Interviewer: A phenylalanine on one strand of our target, a toxin from Cyanobacteriota, sits where the starting nanobody's CDR loops meet.

The target is: MTAQFRLTEPAIQDIEQIADYIARQSGLDRADRFLNKLDAKFAKIAQFPNLGRQRDEILPGLRSLPMDNYLILYMVIGQDVEIFRVVSGYRDLSVLFTDADD

The starting nanobody is: QVQLQESGGGLVQPGGSLRLSCAASGRISSISFMSWFRQAPGKEREFVAVAYLGSDATFYADSVQGRFTVSRDDAKNTVYLQMNSLKPEDTAVYYCAILDLGSPRLGLKYWGQGTQVTVSA

Structure prediction before any mutation:
């Protein structure tokens, strides 16, 4: 009955890079707390998939949800939530998604 | 770089069918979305359908639900749009687009040149 979440390989790579950065800057305990907080947020998104802001201008069905200085990009796929990326939230997403015509 | 080539457009009578193809060349990650959009003269471009390449998931605009079907051939990196029960309001240039959420540059979007679909009264 409970909706689940799945992480894509790029999302896993994003999380690992962030956790490694935090560990180098602030220690392993701080990185572990970040990972636990992030996992709890993913579980909350699975329970309440409409929490994130709609980003239909990028892709219909795409949503973003902030956590700390990061944005979680996700979509409902079937009955579950797929976490696509975890990226820095200091940048406007429209600037990050560019047409590849150039 | 990814290149997109649409084909299969043409002139068809109301109630008829067409199958559009979108062939992609180049490297595409598993978290890419191959989408169909359309633009009628004097109107804004609108979403039609999308296939998520990471699963069997597909999504449709309400206006085409039940009439259009997206399918794909992963070996050919090709997505198809089967359009049935066509109506004059389906007349538009149909564009294929890819949004690759797995690229290192986060979410590069690629567009095809478009193919004309005309449903004559």
């Amino acid at each position: 009955m409970t909706a689940q979440f799945r992480l894509t390989e790029p999302a896993i790579q994003d999380i690992e890079q962030i956790a490694d950065y935090i560990a180098r800057q602030s220690g392993l305990d701080r990185a572990d707390r970040f990972l636990n907080k992030l996992d709890a947020k993913f579980a909350k998104i699975a329970q309440f998939p409409n929490l994130g802001r709609q980003r239909d201008e990028i892709l219909p069905g795409l949503r973003s949800l902030p956590m700390d200085n990061y944005l979680i990009l996700y979509m409902v796929i079937g009955q579950d939530v797929e976490i696509f990326r975890v990226v820095s939230g200091y940048r406007d997403l429209s600037v990050l998604f560019t047409d590849a015509d150039d | 770089q990814v290149q997109l080539q649409e084909s299969g457009g043409g002139l068809v009578q109301p109630g008829g069918s067409l199958r559009l193809s979108c062939a992609a060349s180049g490297r595409i990650s598993s978290i890419s979305f191959m989408s169909w959009f359309r633009q009628a003269p004097g109107k804004e471009r609108e979403f039609v359908a999308v296939a998520y390449l990471g699963s069997d998931a597909t999504f449709y605009a309400d206006s085409v639900q039940g009439r259009f079907t997206v399918s794909r051939d992963d070996a050919k990196n090709t997505v198809y749009l089967q359009m049935n029960s066509l109506k004059p309001e389906d007349t538009a240039v149909y564009y294929c687009a890819i949004l690759d959420l797995g690229s290192p540059r986060l979410g590069l979007k690629y567009w095809g040149q478009g193919t004309q679909v005309t449903v004559s009264a």

How does this binder sit around that residue?

Designer: All structures and binding effects here are computed, not measured, and numbering runs sequentially along each chain, not by an antibody scheme. The phenylalanine is target F84, and binder I31, F33, Y52 and L101 gather around it. The binder's CDR3 also reaches along the target's tail, from L96 to A100.

Interviewer: The first step is F33W in CDR1, where the phenylalanine rests against target L59, M75 and F84. What happens?

Designer: The swap is predicted to destabilize the complex, so F33 stays. The tryptophan cannot be placed reliably, which leaves no contacts to interpret. Its larger ring may simply not fit.

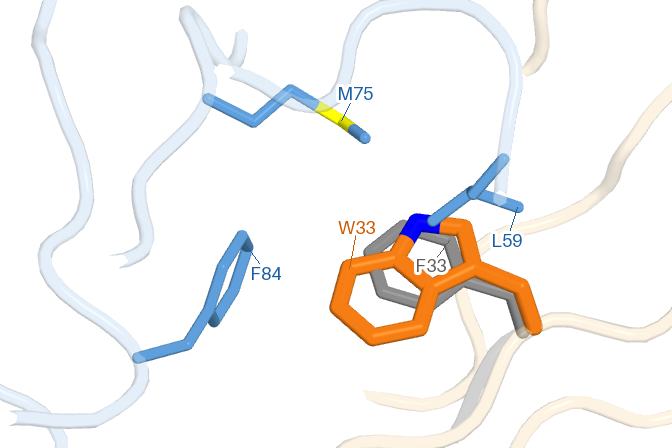
F33W, with the old side chain in gray, the new one in orange, and target L59, M75 and F84 in blue. Only one of the repeated predictions is pictured each time, with dashes for its possible hydrogen bonds; a bond that most other predictions lack is treated as absent in the text.

Interviewer: What about F33Y, at the same hydrophobic patch?

Designer: Predicted affinity is far lower, and the starting design stands. The modelled arrangement is again uncertain. Tyrosine adds only a hydroxyl, but burying that group without a hydrogen-bond partner could be costly.

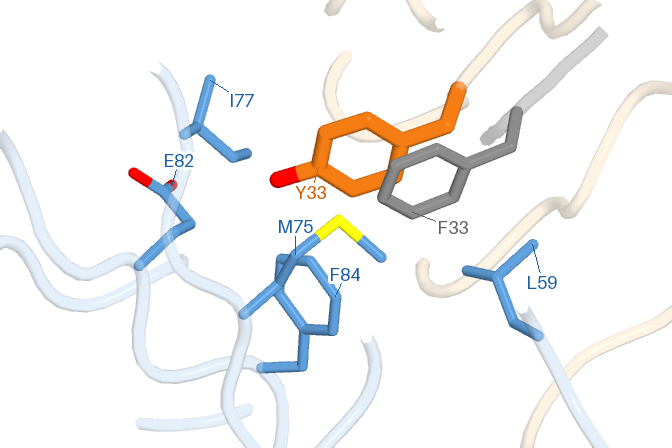
F33Y among target L59, M75, I77, E82 and F84.

Interviewer: Also in CDR1, I31 touches target T8, P10 and F84. How does I31V fare?

Designer: It is predicted to bind better and becomes the best design so far. Valine touches the same residues, so the contacts don't explain the gain. Perhaps the shorter branched side chain settles more easily against that surface.

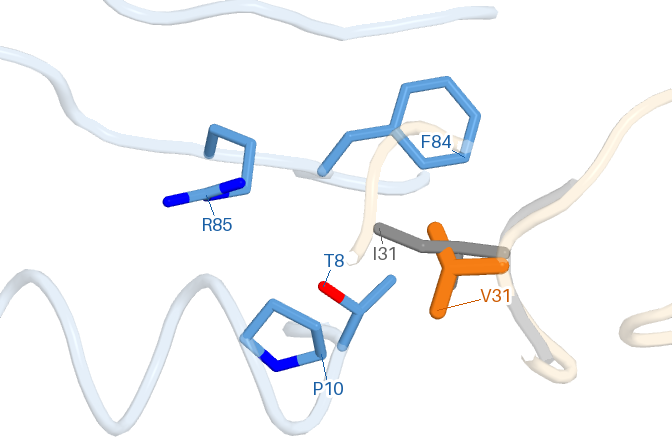
I31V beside target T8, P10, F84 and R85.

Interviewer: In CDR3, L106 lies against target R85, V87, L96 and F97. What does L106W do?

Designer: This swap is predicted to boost binding and is carried forward with I31V. Tryptophan keeps those neighbours and also reaches target L73, suggesting room that leucine leaves unfilled. Binder G107 gains a backbone hydrogen bond with target T98, and binder L108 settles against that threonine too. These gains apparently outweigh losing binder F59's contact with target I77 and binder S103's backbone hydrogen bond to target R85.

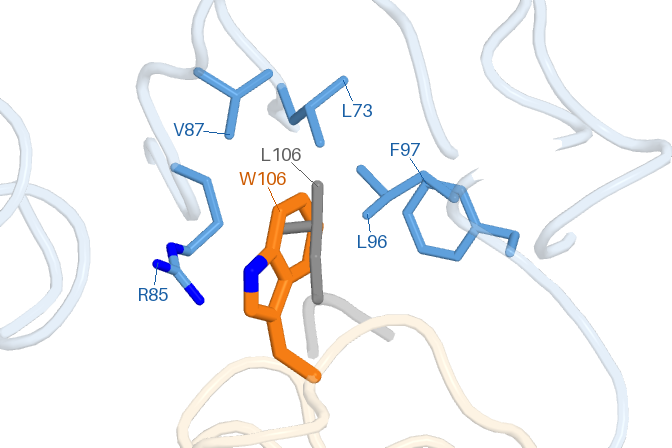
L106W with target L73, R85, V87, L96 and F97.

Interviewer: Next door, G107L replaces the glycine whose backbone now bonds to target T98. What is the result?

Designer: It is predicted to be very harmful, so glycine remains. The leucine keeps the bond and meets target L96 and F97, but binder W106 loses its contact with target R85. The added side chain may crowd the tryptophan, or the loop may need a backbone shape that glycine adopts most easily.

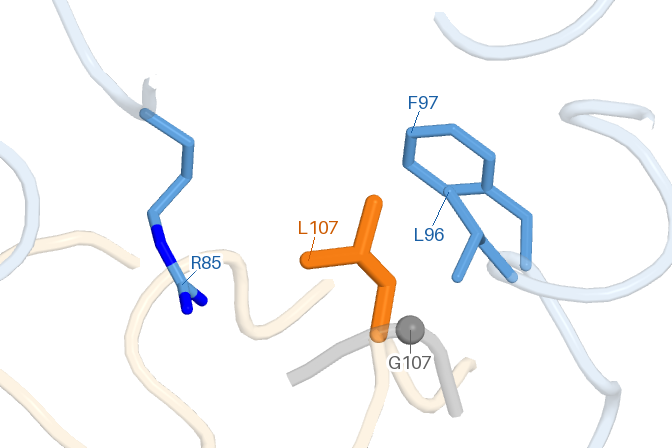
G107L near target R85, L96 and F97.

Interviewer: Earlier in CDR3, L99 contacts target L59 and F97. What comes of L99V?

Designer: Predicted affinity is essentially unchanged, and the best design so far keeps leucine. Valine reaches only target L59. Binder A57, L101 and W106 lose contact with target I77, F97 and R85, respectively, while binder S103 regains its bond to R85. That bond may compensate, though the contacts don't clearly explain the tie.

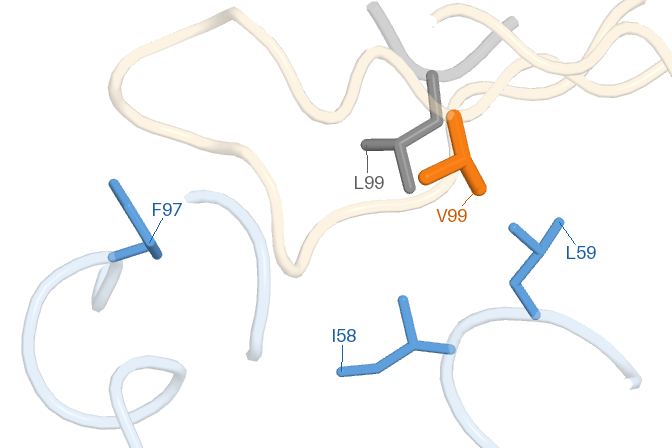
L99V alongside target I58, L59 and F97.

Interviewer: Back in CDR1, V31 sits against target T8, P10 and F84. And if the step is V31Q?

Designer: That is predicted to diminish binding, so valine is retained. Glutamine touches the same residues as valine and isoleucine. A likely reading is that this largely nonpolar spot suits a compact hydrophobic group better than a long, flexible amide.

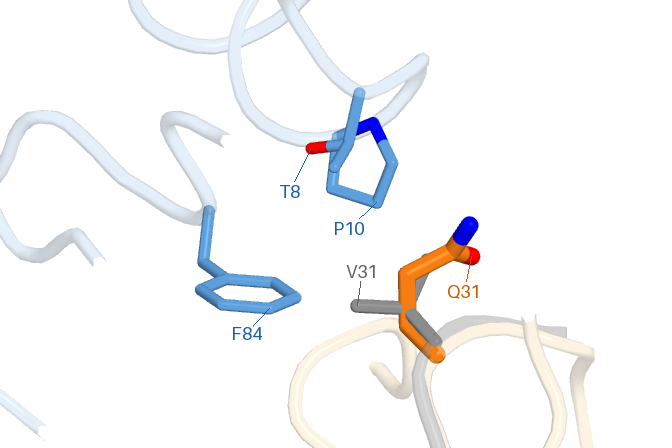
V31Q next to target T8, P10 and F84.

Interviewer: L101 in CDR3 touches target F84 and F97, and its backbone bonds to target R85. How does L101I compare?

Designer: It is predicted to bind much worse and is dropped. Isoleucine keeps the bond and the F84 contact but misses F97. Binder G107 and L108 let go of target T98, and framework residue W111 stops resting on target D99, although binder S103 recovers its bond to R85. Branching closer to the backbone probably changes the reach and unsettles the loop.

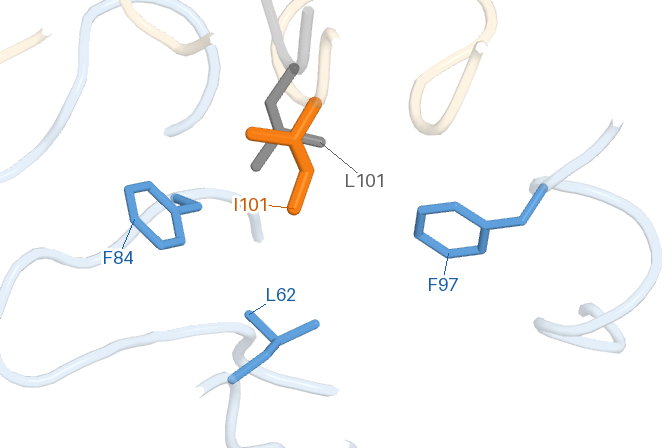
L101I with target L62, F84 and F97.

Interviewer: F33Y comes up again, now on top of I31V+L106W, with F33 still against target L59, M75 and F84. What is the outcome here?

Designer: It is again predicted to destabilize the complex severely, and F33 is kept. There is still no trustworthy placement for the tyrosine. The same result in both backgrounds suggests a local problem with the hydroxyl.

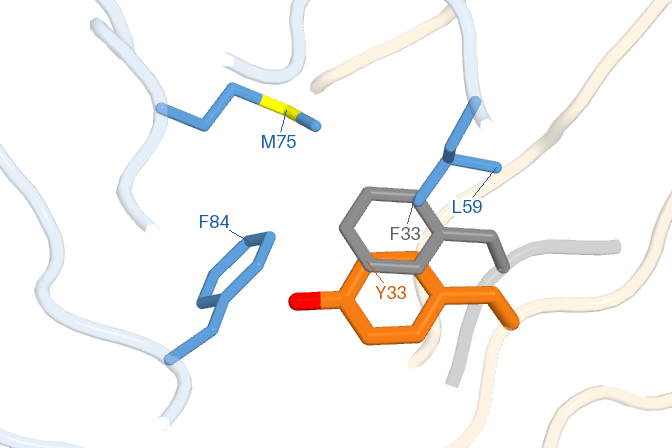
F33Y beside target L59, M75 and F84.

Interviewer: And L101V, at the binder leucine that spans target F84 and F97?

Designer: Predicted affinity is much lower, so leucine stays. Valine touches target F84 and R85 and keeps the backbone bond, but it too misses F97, and the same contacts with target T98 and D99 disappear. Both replacements branch at the beta carbon, which suggests that leucine's shape matters beyond its hydrophobicity.

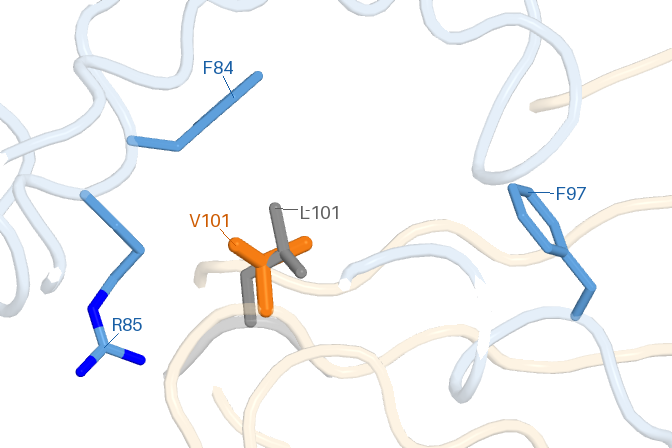
L101V among target F84, R85 and F97.

Interviewer: F33L puts an aliphatic side chain where the binder's ring meets target L59, M75 and F84. How does that go?

Designer: The swap is predicted to diminish binding sharply and is not kept. Leucine holds on to target L59 and M75 but loses F84, and binder V50 picks up a contact with L59. Taken with tryptophan and tyrosine, this points to a space suited to a nonpolar ring of phenylalanine's size.

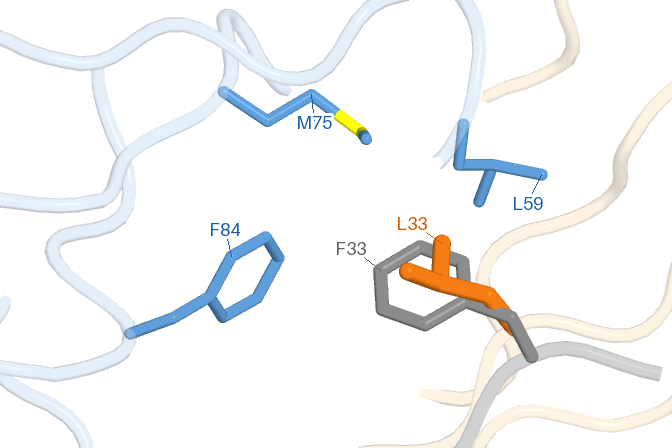
F33L with target L59, M75 and F84.

Interviewer: G102 in CDR3 only grazes target P10. What does G102S bring?

Designer: It is predicted to bind far worse, leaving glycine in place. Serine just brushes target P10 and R85. Binder S103 regains its bond to R85, but binder V31, W106 and L108 lose contact with target F84, F97 and T98, respectively. Such scattered changes suggest that this glycine lets the loop bend so that other residues can fit.

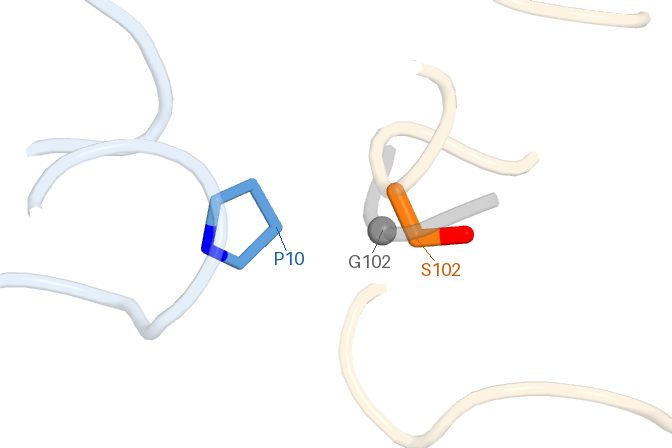
G102S near target P10.

Interviewer: At the end of CDR3, Y110 leans on target A100. What follows from Y110S?

Designer: This step is predicted to be harmful, so tyrosine remains. Serine makes no lasting contact with the target. Binder W106 gains target L93, but binder A57 and L101 lose target I77 and F97, and binder G107's bond to target T98 goes. The ring may help keep the target's tail aligned with the loop.

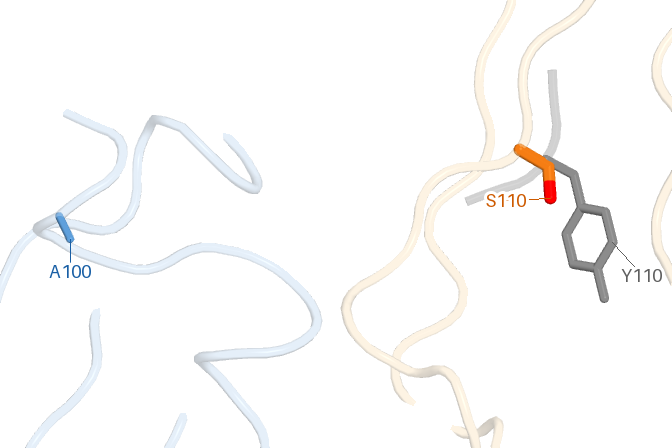
Y110S beside target A100.

Interviewer: Over in CDR2, A57 touches target I77. What about A57H?

Designer: It is predicted to stabilize the complex and joins I31V+L106W in the best design so far. Histidine also lies against I77, while binder F59 shifts from target M75 to target P60. The ring may cover the isoleucine more fully than a methyl group does, but the contacts alone don't settle the reason.

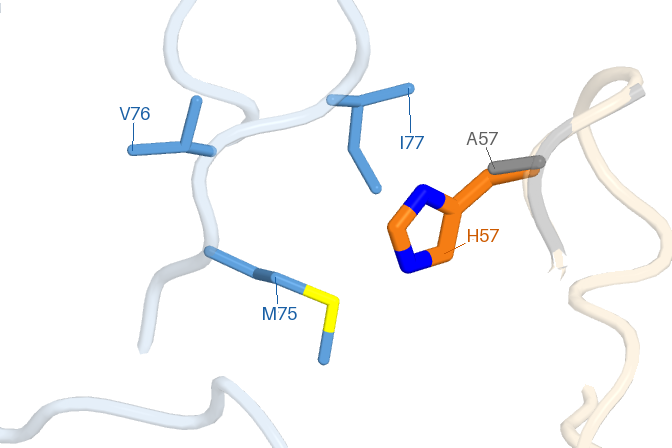
A57H alongside target M75, V76 and I77.

Interviewer: Binder W106 contacts target L73, R85, V87, L96 and F97. How does W106Q turn out?

Designer: Predicted affinity is far lower, and tryptophan stays. Glutamine merely skims target R91 and L96. Binder G107 and L108 lose target T98, and binder W111 no longer rests on target D99, though binder S103's bond to R85 returns. Comparing glutamine, leucine and tryptophan suggests that this patch rewards a broad hydrophobic surface.

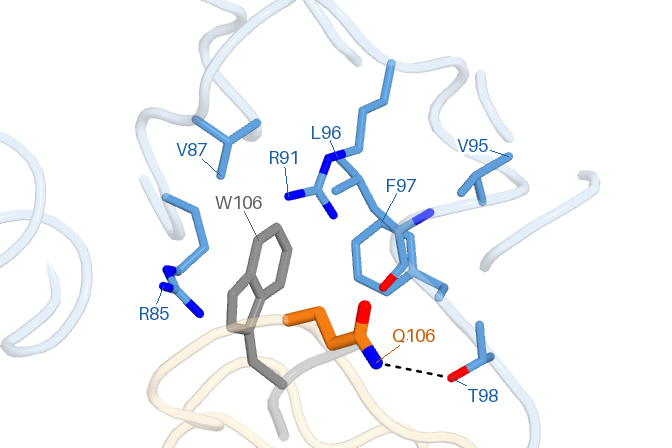
W106Q with target R85, V87, R91, V95, L96, F97 and T98.

Interviewer: In the same loop, L108 rests against target T98. What does L108N do?

Designer: It is predicted to be strongly harmful and is discarded. Asparagine makes only faint contact with T98, with no contact changes elsewhere. Leucine may shield the neighbouring backbone hydrogen bonds from water, although the weakened contact hardly accounts for so large an effect.

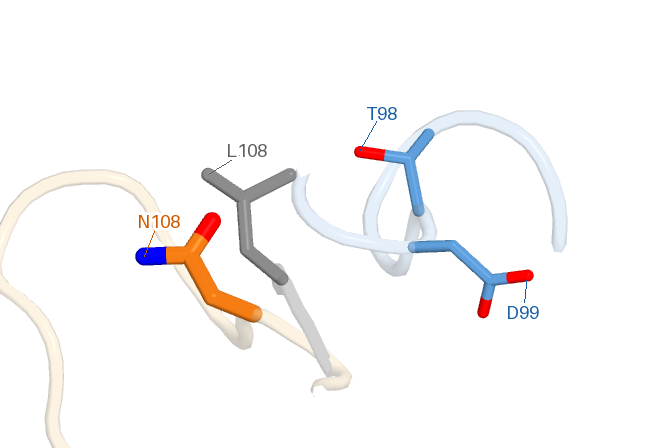
L108N next to target T98 and D99.

Interviewer: Which design comes out best overall?

Designer: The one carrying I31V+A57H+L106W, which is predicted to bind far better than the start and has a confidently modelled interface.

Its sequence is: QVQLQESGGGLVQPGGSLRLSCAASGRISSVSFMSWFRQAPGKEREFVAVAYLGSDHTFYADSVQGRFTVSRDDAKNTVYLQMNSLKPEDTAVYYCAILDLGSPRWGLKYWGQGTQVTVSA

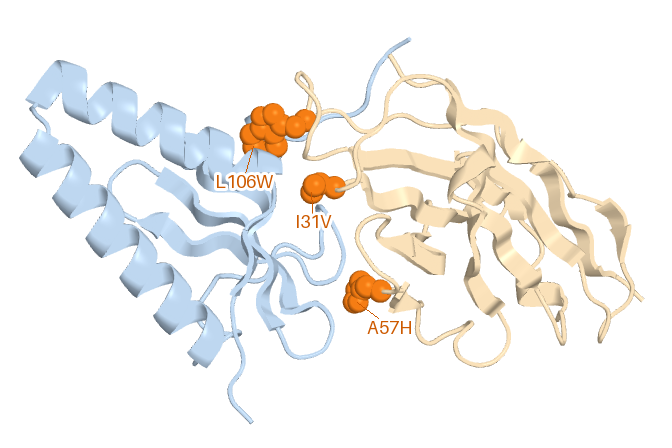
The whole final complex, with the target in pale blue, the binder in pale orange, and the side chains changed by I31V+A57H+L106W as orange spheres.

Interviewer: So what does this target want from a binder?

Designer: The predictions favor closely fitted hydrophobic side chains around target F84 and F97. On the binder, that means a compact valine at 31, phenylalanine at 33, leucine at 101 to span both target rings, and tryptophan at 106 to reach target L73. Histidine is preferred to alanine at 57, while 99 accepts leucine or valine.

Along the target's tail, they favor leucine at binder position 108 and tyrosine at 110, beside backbone hydrogen bonds from binder G107 and K109. Binder Y52 and W111 add modelled hydrogen bonds to target E82 and D99, though no swap tests them.

They argue against replacing binder glycines 102 and 107, changing the ring at 33, beta branching at 101, and putting amide or small polar side chains at 31, 106, 108 or 110. Extra bulk is favored only where the target appears to have room for it.